Design review of a minibinder against a DUF3303 domain-containing protein

The target was a DUF3303 domain-containing protein from an Acidimicrobiia bacterium.

Target sequence: MAETTEFLIVAPILPGKREAWHRMMREVTGPRYEEWADHHRRMGVSREVVWEQRLPGMDLAIVAIDGVDPEAILDKMTVSDHPFDIWFRDTIVSVTGYLETAPDEIPAPTLVGKFEARTQQ

Starting binder, 66 residues: MSFEEAFLRSVRALIRAYLSGASDEELEEVVEREEAGLEGFSERRRRAVRRALETLAELLRRYRRQ

Folding the sequences together gives this model.
């Protein structure tokens, strides 16, 4: 019996990026499908389903991924130097900003104000 | 109902609440209600949906504040 491990992602499609998002999806489901399939094999992904939900003022990408270690996929994508993965990652970052917030690429928050009236209870 | 259909149903429920003006607390209540409605699925699957719904609720709250 195969044990399914699921990873579910919800990410915004950034303003002005709807057409770029559609173009990316047409590429990977069409002319670049074999590269996309190879990408899945290298990431340990056995199944991926992608939905788009439109809202007033915001579009969403909704993704379900099945695989051996799906939580590691983001790390693997971030560090991969495979040419397809570089293109795919850069495009995902451009249209959704999803991987842009990876810990090693996020500047530390700056404290801009503080008030303390009493000690913690 | 399949797991993916249940997940999408829960996403839509949270979005409907948001579009109807739900407060931050009400969005959290929807997340809890939707997770509870997944009682027929494994704990792992329910956690995955909960995590995704919490992410969506945070995105919706951030957008509302802009």
């Amino acid at each position: 019996m195969a044990e399914t491990t699921e990873f579910l992602i919800v990410a915004p499609i950034l303003p002005g990026k709807r057409e770029a998002w559609h173009r990316m999806m047409r590429e990977v489901t069409g002319p670049r499908y074999e590269e996309w399939a190879d990408h899945h094999r290298r990431m340990g992904v056995s199944r991926e389903v992608v939905w788009e939900q439109r809202l007033p003022g915001m579009d969403l990408a909704i993704v379900a991924i099945d695989g051996v270690d799906p939580e590691a996929i983001l790390d693997k994508m971030t560090v991969s130097d495979h040419p397809f993965d570089i293109w795919f990652r850069d495009t995902i970052v451009s249209v959704t900003g999803y991987l842009e917030t990876a810990p090693d690429e996020i500047p530390a928050p700056t404290l801009v104000g503080k008030f303390e009236a009493r000690t913690q209870q | 109902m399949s797991f993916e259909e249940a997940f999408l149903r829960s996403v839509r429920a949270l979005i409907r609440a948001y579009l109807s003006g739900a407060s931050d607390e009400e969005l959290e209540e929807v997340v809890e209600r939707e997770e509870a409605g997944l009682e027929g699925f494994s704990e792992r699957r329910r956690r995955a949906v909960r995590r995704a719904l919490e992410t969506l609720a945070e995105l919706l709250r951030r957008y509302r504040r802009q």

Every structure and outcome here was computed, and none was measured in an assay.

Round 1 changed the binder's arginine 44 to threonine, which was predicted to leave it about as good a binder as the parent, here the starting design. Arg44, in helix 3, had formed a salt bridge with the target's Glu3 and rested against its Thr5. The short, neutral threonine lost the bridge and only grazed Thr5. That charge pair apparently contributed little, as is common when water competes for both partners. The parent stayed as it was.

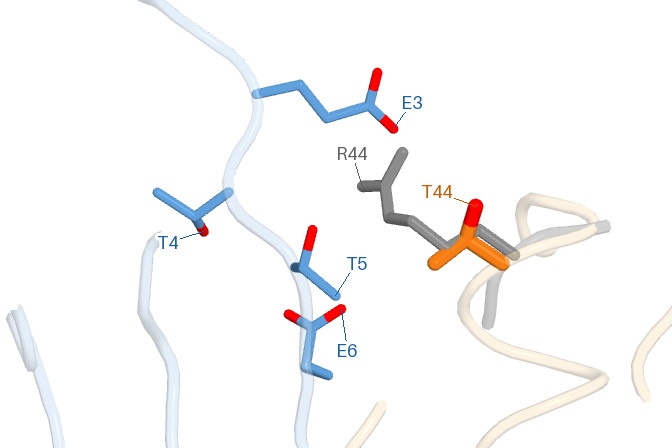
Arginine 44 to threonine near target Glu3, Thr5 and Glu6, with the old side chain in gray, the new one in orange and the target's residues in blue. Only one of the repeated predictions is pictured each time, with dashes for its possible hydrogen bonds; the description keeps to bonds found in a majority of the models.

In round 2, isoleucine 15 to valine was expected to weaken binding. From helix 1, Ile15 had lain against Gln53 and Leu55 on a target strand. Valine, one carbon shorter, kept Leu55 but no longer reached Gln53. A new contact between binder Glu4 and target Ala64 did not make up the difference, which suggested that the full reach of isoleucine was useful here. Ile15 was retained.

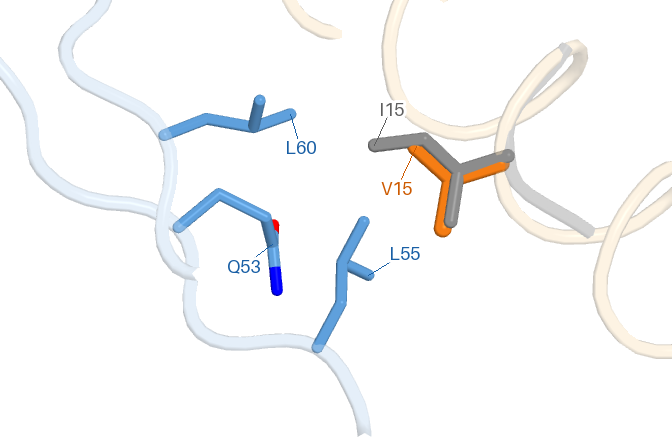
Isoleucine 15 to valine, with target Gln53, Leu55 and Leu60.

Round 3 changed phenylalanine 7 to tyrosine and was predicted to preserve the parent's affinity. Phe7, in helix 1, had sat on the target's Leu8 and Ile62. Tyrosine kept these, also touched Trp51 and Ala64, and hydrogen bonded to the target backbone at Ile9 and Val63, while the binder's pose shifted. The added contacts brought no net gain, perhaps because burying a hydroxyl costs about as much in lost hydration as its new bonds return. The change was not adopted.

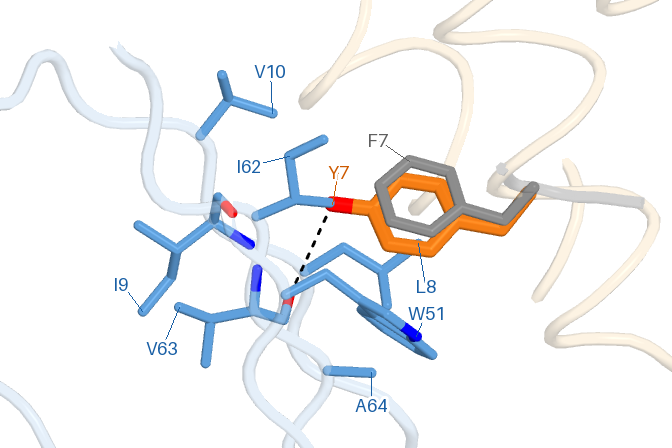
Phenylalanine 7 to tyrosine among target Leu8, Ile9, Trp51, Ile62, Val63 and Ala64.

With phenylalanine 7 to tryptophan, in round 4, predicted binding went down. The larger ring system still met the target's Leu8 and Ile62 and extended to Val10, so no lost contact accounted for the decline. One possible reading was that this surface accommodated a six-membered ring, with or without a hydroxyl, more comfortably than the broader indole. Phenylalanine remained.

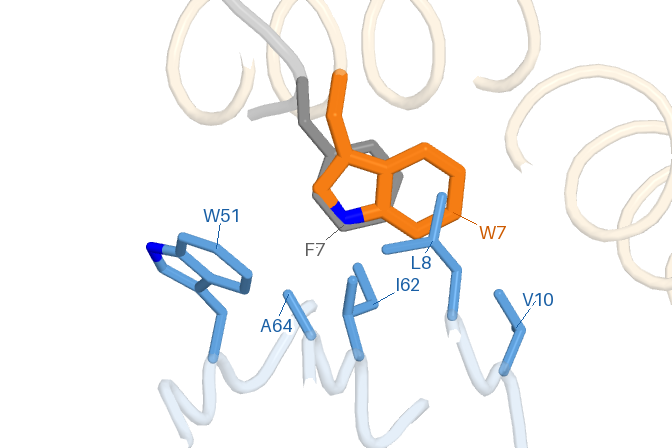
Phenylalanine 7 to tryptophan, with target Leu8, Val10 and Ile62.

In the leucine 59 to methionine variant of round 5, modelled recognition of the target was poorer. Leu59, in helix 3, had covered the target's Val10 and Pro12. Methionine touched both and also Ala11, but the binder settled into a different pose. Since it was equally nonpolar, shape was the likelier problem: a flexible, unbranched chain may have seated the helix less well than branched leucine. The parent kept Leu59.

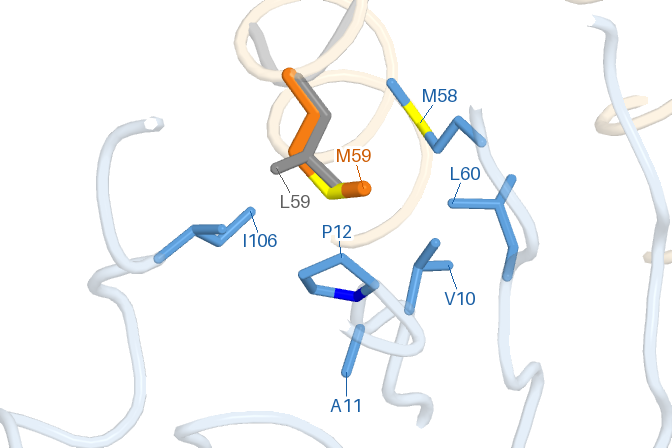
Leucine 59 to methionine near target Val10, Ala11 and Pro12, with the old binder laid onto the new pose.

Predicted binding after phenylalanine 3 to histidine, in round 6, was weaker. Near the start of helix 1, Phe3 had leaned on the target's Glu6 and Leu8. Histidine held no consistent contact, the pose moved, and binder Ala48 also came away from target Leu8. The smaller, more polar ring was probably a poor cover for that leucine, and the effect seemed to extend to the placement of helix 3. The change was dropped.

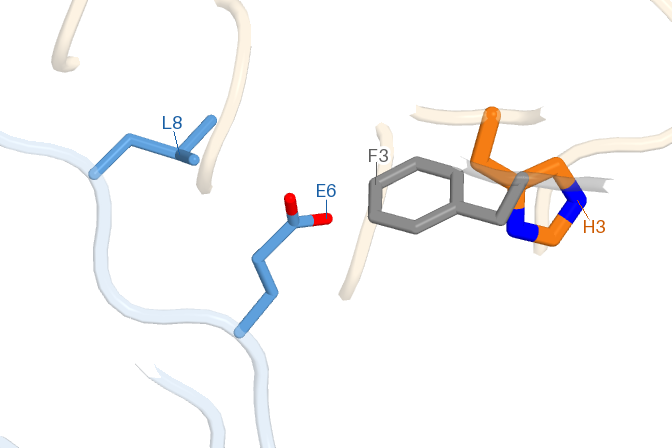
Phenylalanine 3 to histidine beside target Glu6 and Leu8.

Round 7, arginine 51 to serine, was predicted to leave the binder on a level with the parent. Neither side chain at this helix 3 position made lasting contact with the target. Removing a long, positively charged residue therefore took nothing evident from the interface, and the serine added nothing. Arg51 stayed.

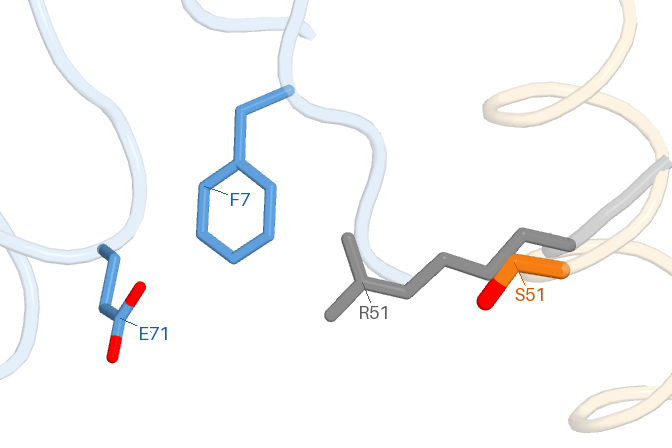
Arginine 51 to serine, with target Phe7 and Glu71.

In round 8, phenylalanine 7 to leucine was expected to weaken binding severely. Where Phe7 had rested on the target's Leu8 and Ile62, no new contacts could be assigned, because the variant could not be placed reliably on the target. Taken with the tyrosine and tryptophan results, this suggested that nonpolar character alone was insufficient. The position seemed to need a flat aromatic face, preferably the size of a phenyl ring. Phe7 was kept.

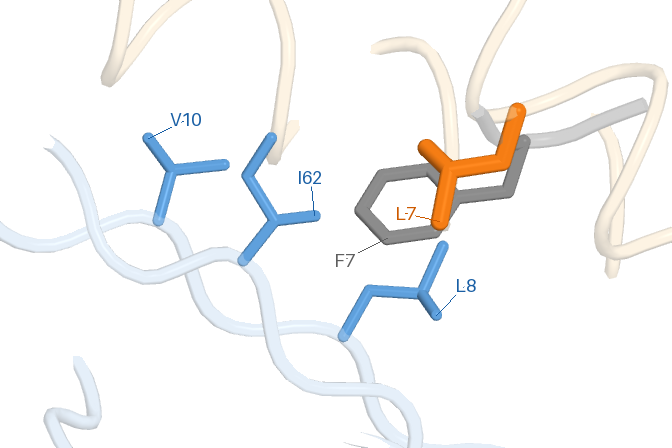
Phenylalanine 7 to leucine, with target Leu8, Val10 and Ile62.

Round 9 changed the binder's leucine 8 to tyrosine and was predicted to reduce affinity sharply relative to the parent. This helix 1 leucine had been in contact with the target's Trp51, whereas the tyrosine variant yielded no trustworthy bound arrangement. A longer, rigid ring with a polar tip may not have fitted against the tryptophan, although without a dependable structure that remained a conjecture. The leucine was retained.

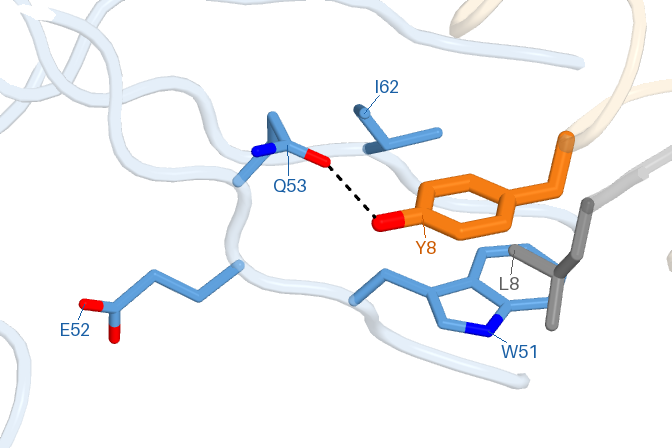
Binder leucine 8 to tyrosine near target Trp51, Gln53 and Ile62.

With tyrosine 63 to asparagine, in round 10, predicted binding went up. Near the end of helix 3, Tyr63 had touched the target's Met58. Asparagine kept that contact and also met Gly57, in the adjoining loop. A glycine leaves the backbone accessible, and a small amide could plausibly nestle closer to such a turn than a bulky ring. This variant became the parent.

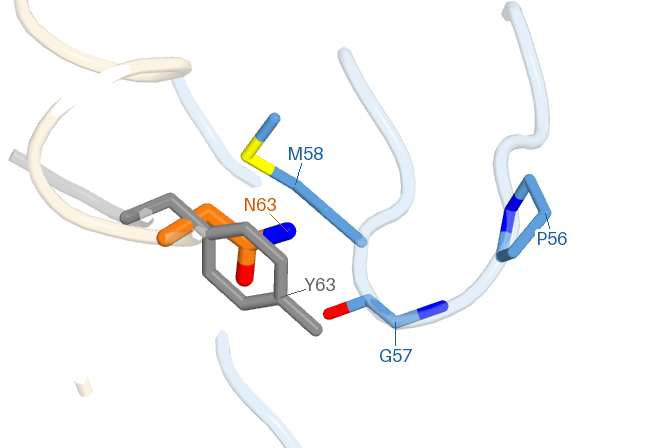
Tyrosine 63 to asparagine beside target Pro56, Gly57 and Met58.

In the glutamate 4 to threonine variant of round 11, modelled recognition of the target was intact. Glu4, in helix 1, had formed a salt bridge with the target's Arg47 and lain against Trp51. Threonine replaced the bridge with a hydrogen bond and still touched Trp51. Elsewhere, binder Arg44 paired with target Glu3 and binder Leu59 reached target Met58, while binder Arg45 lost its packing against target Glu6. A neutral polar partner thus appeared adequate for Arg47, but it offered no advantage and was not carried forward.

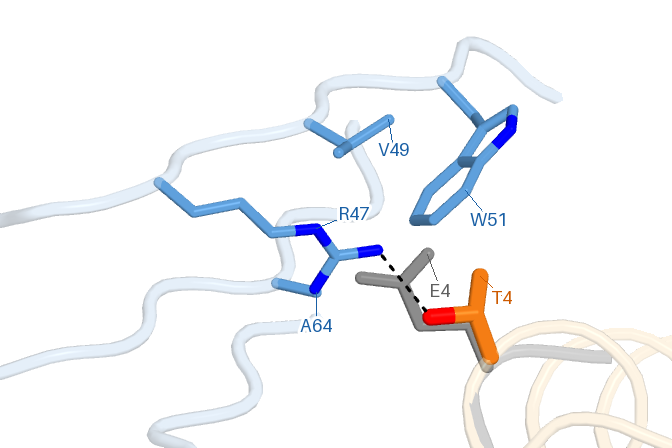
Glutamate 4 to threonine, with target Arg47, Val49, Trp51 and Ala64.

Predicted binding after glutamate 39 to threonine, in round 12, was about the same. The position lay in a binder loop away from the target, and neither residue engaged it. The loss of a negative charge there had no evident consequence, and the parent was unchanged.

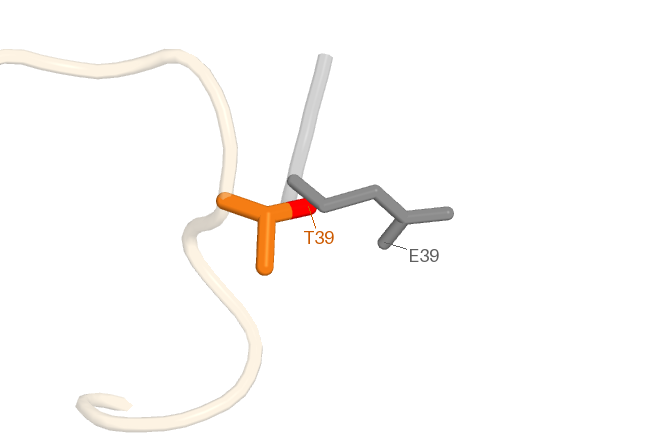
Glutamate 39 to threonine, with no target residue close enough to be drawn.

Round 13, glutamate 54 to proline, was predicted to make a poorer binder than the parent. Neither residue held a contact with the target, yet binder Val49 lost its contact with target Leu8. Position 54 lay within helix 3, and proline lacks the backbone amide hydrogen that a helix needs for its regular bonding. It probably distorted the helix and so displaced residues that did face the target. Glu54 was kept.

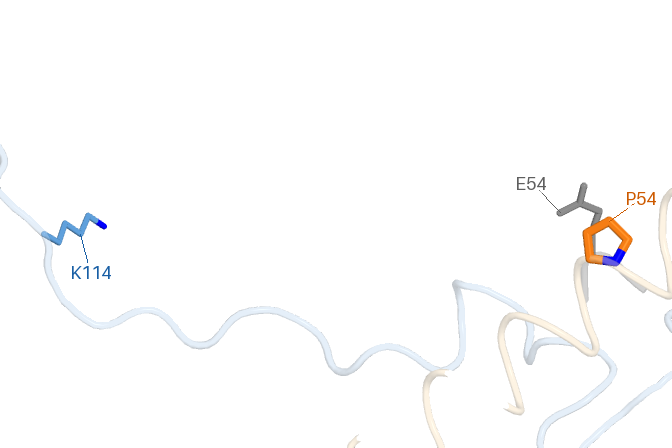
Glutamate 54 to proline, with target Lys114.

In round 14, leucine 59 to alanine was expected to weaken binding greatly. In the current parent, Leu59 spanned the target's Val10, Ala11 and Pro12, whereas alanine reached only Pro12. A lone methyl group presumably left most of this nonpolar patch uncovered. Together with the milder loss on methionine, this implied that the site needed bulk and was also sensitive to its shape. Leu59 again remained.

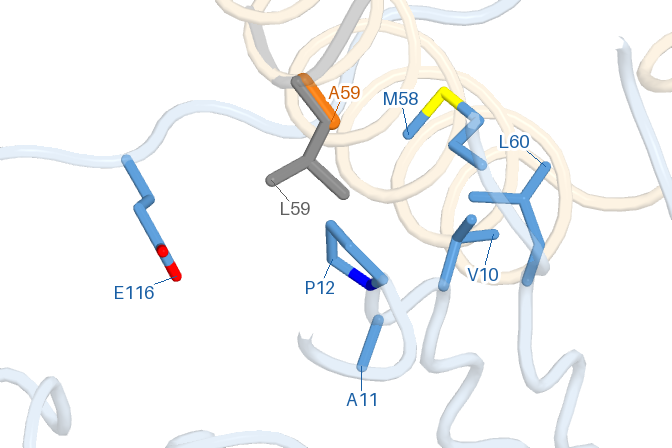
Leucine 59 to alanine, with target Val10, Ala11 and Pro12.

Round 15 changed glutamate 58 to alanine and was predicted to preserve affinity. Although it sat next to Leu59 in helix 3, Glu58 had no persistent contact with the target, and neither did its replacement. Alanine suits helices well, so it probably removed an uninvolved side chain without the backbone disturbance suspected for proline at position 54. The parent stood.

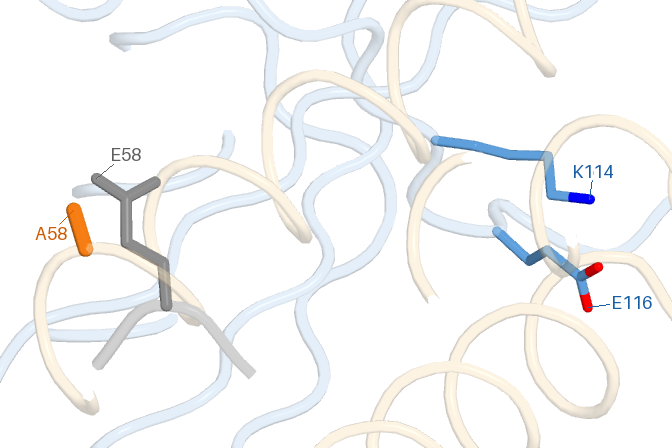
Glutamate 58 to alanine, with target Lys114 and Glu116.

With arginine 45 to glutamine, in round 16, predicted binding rose. From helix 3, Arg45 had lain against the target's Glu6 and formed a salt bridge with it. Glutamine stayed against Glu6 and made a hydrogen bond instead. The contacts alone did not explain why giving up a charge pair helped, though the shorter amide may have matched the spacing better or been easier to hold in place. The change joined Asn63 in the new parent.

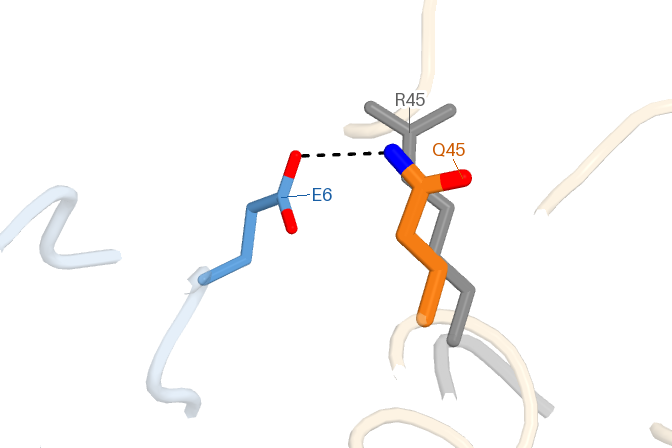
Arginine 45 to glutamine beside target Glu6.

In the phenylalanine 3 to tyrosine variant of round 17, modelled recognition of the target was poorer. Tyrosine met the same target residues as Phe3, Glu6 and Leu8, but the pose shifted and binder Thr55 lost contact with target Val10. The hydroxyl found no hydrogen bond to the target to offset its polarity. As with histidine, a more polar ring here seemed to unsettle the placement of the whole binder. Phe3 was retained.

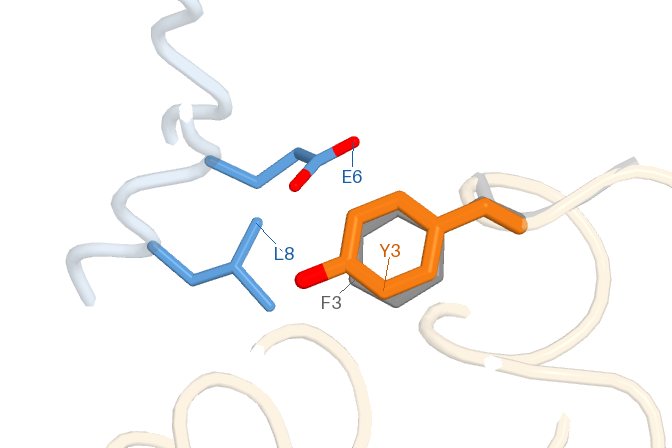
Phenylalanine 3 to tyrosine near target Glu6 and Leu8, with the old binder laid onto the new pose.

Predicted binding after the binder's leucine 60 to phenylalanine, in round 18, was essentially the same. This helix 3 leucine had touched the target's Met58, and the ring reached Leu55 as well. However, binder Thr55 lost target Val10, and binder Leu59 lost both Val10 and Ala11. The extra bulk appeared to trade contact on one side of the helix for contact on the other, and the change was not adopted.

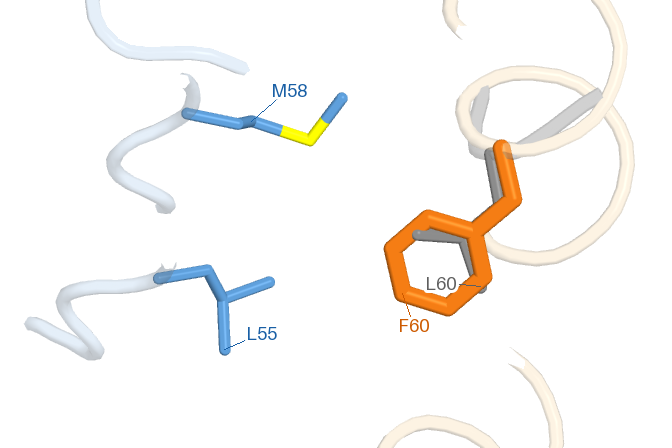
Binder leucine 60 to phenylalanine, with target Leu55 and Met58.

The best design overall was the parent from round 16, carrying tyrosine 63 to asparagine and arginine 45 to glutamine. It was predicted to bind far better than the starting design, with a confidently modelled interface in which Asn63 also hydrogen bonded to the backbone of target Pro56.

Final sequence: MSFEEAFLRSVRALIRAYLSGASDEELEEVVEREEAGLEGFSERQRRAVRRALETLAELLRRNRRQ

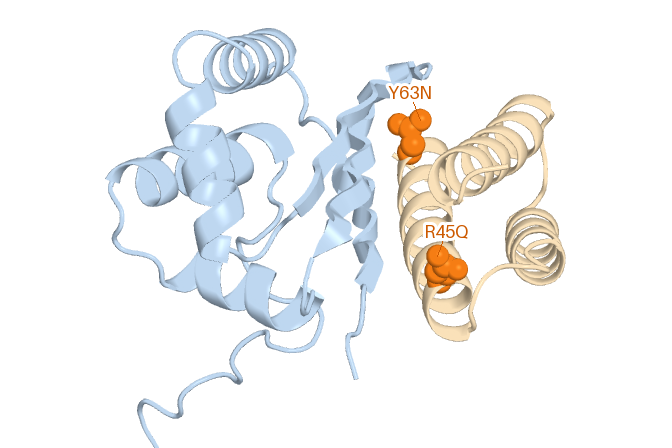
The whole final complex, with the target in pale blue, the binder in pale orange and the side chains that differ from the start as orange spheres.

The predictions favored a binder that covered the target's nonpolar strand surface with closely fitted side chains from helices 1 and 3. The most sensitive binder positions were 7, which needed phenylalanine or tyrosine over target Leu8 and Ile62; 8, where leucine suited target Trp51; and 59, where leucine best covered target Val10 to Pro12. Phenylalanine was preferred at 3, against target Glu6 and Leu8, and isoleucine at 15, against target Gln53 and Leu55. Binder Ala48, Val49, Ala52 and Leu56 also lined this surface but were never varied.

At the margins, the predictions favored neutral amides: glutamine at 45 for target Glu6, and asparagine at 63 for the target's Pro56 to Met58 turn. The salt bridges from binder positions 4 and 44 appeared dispensable, and positions 39, 51, 58 and 60 tolerated the substitutions tried. The changes to avoid were smaller side chains at 7, 15 or 59, tryptophan at 7, tyrosine at 8, methionine at 59, polar rings at 3 and proline within helix 3. Touching more of the target did not by itself improve predicted binding.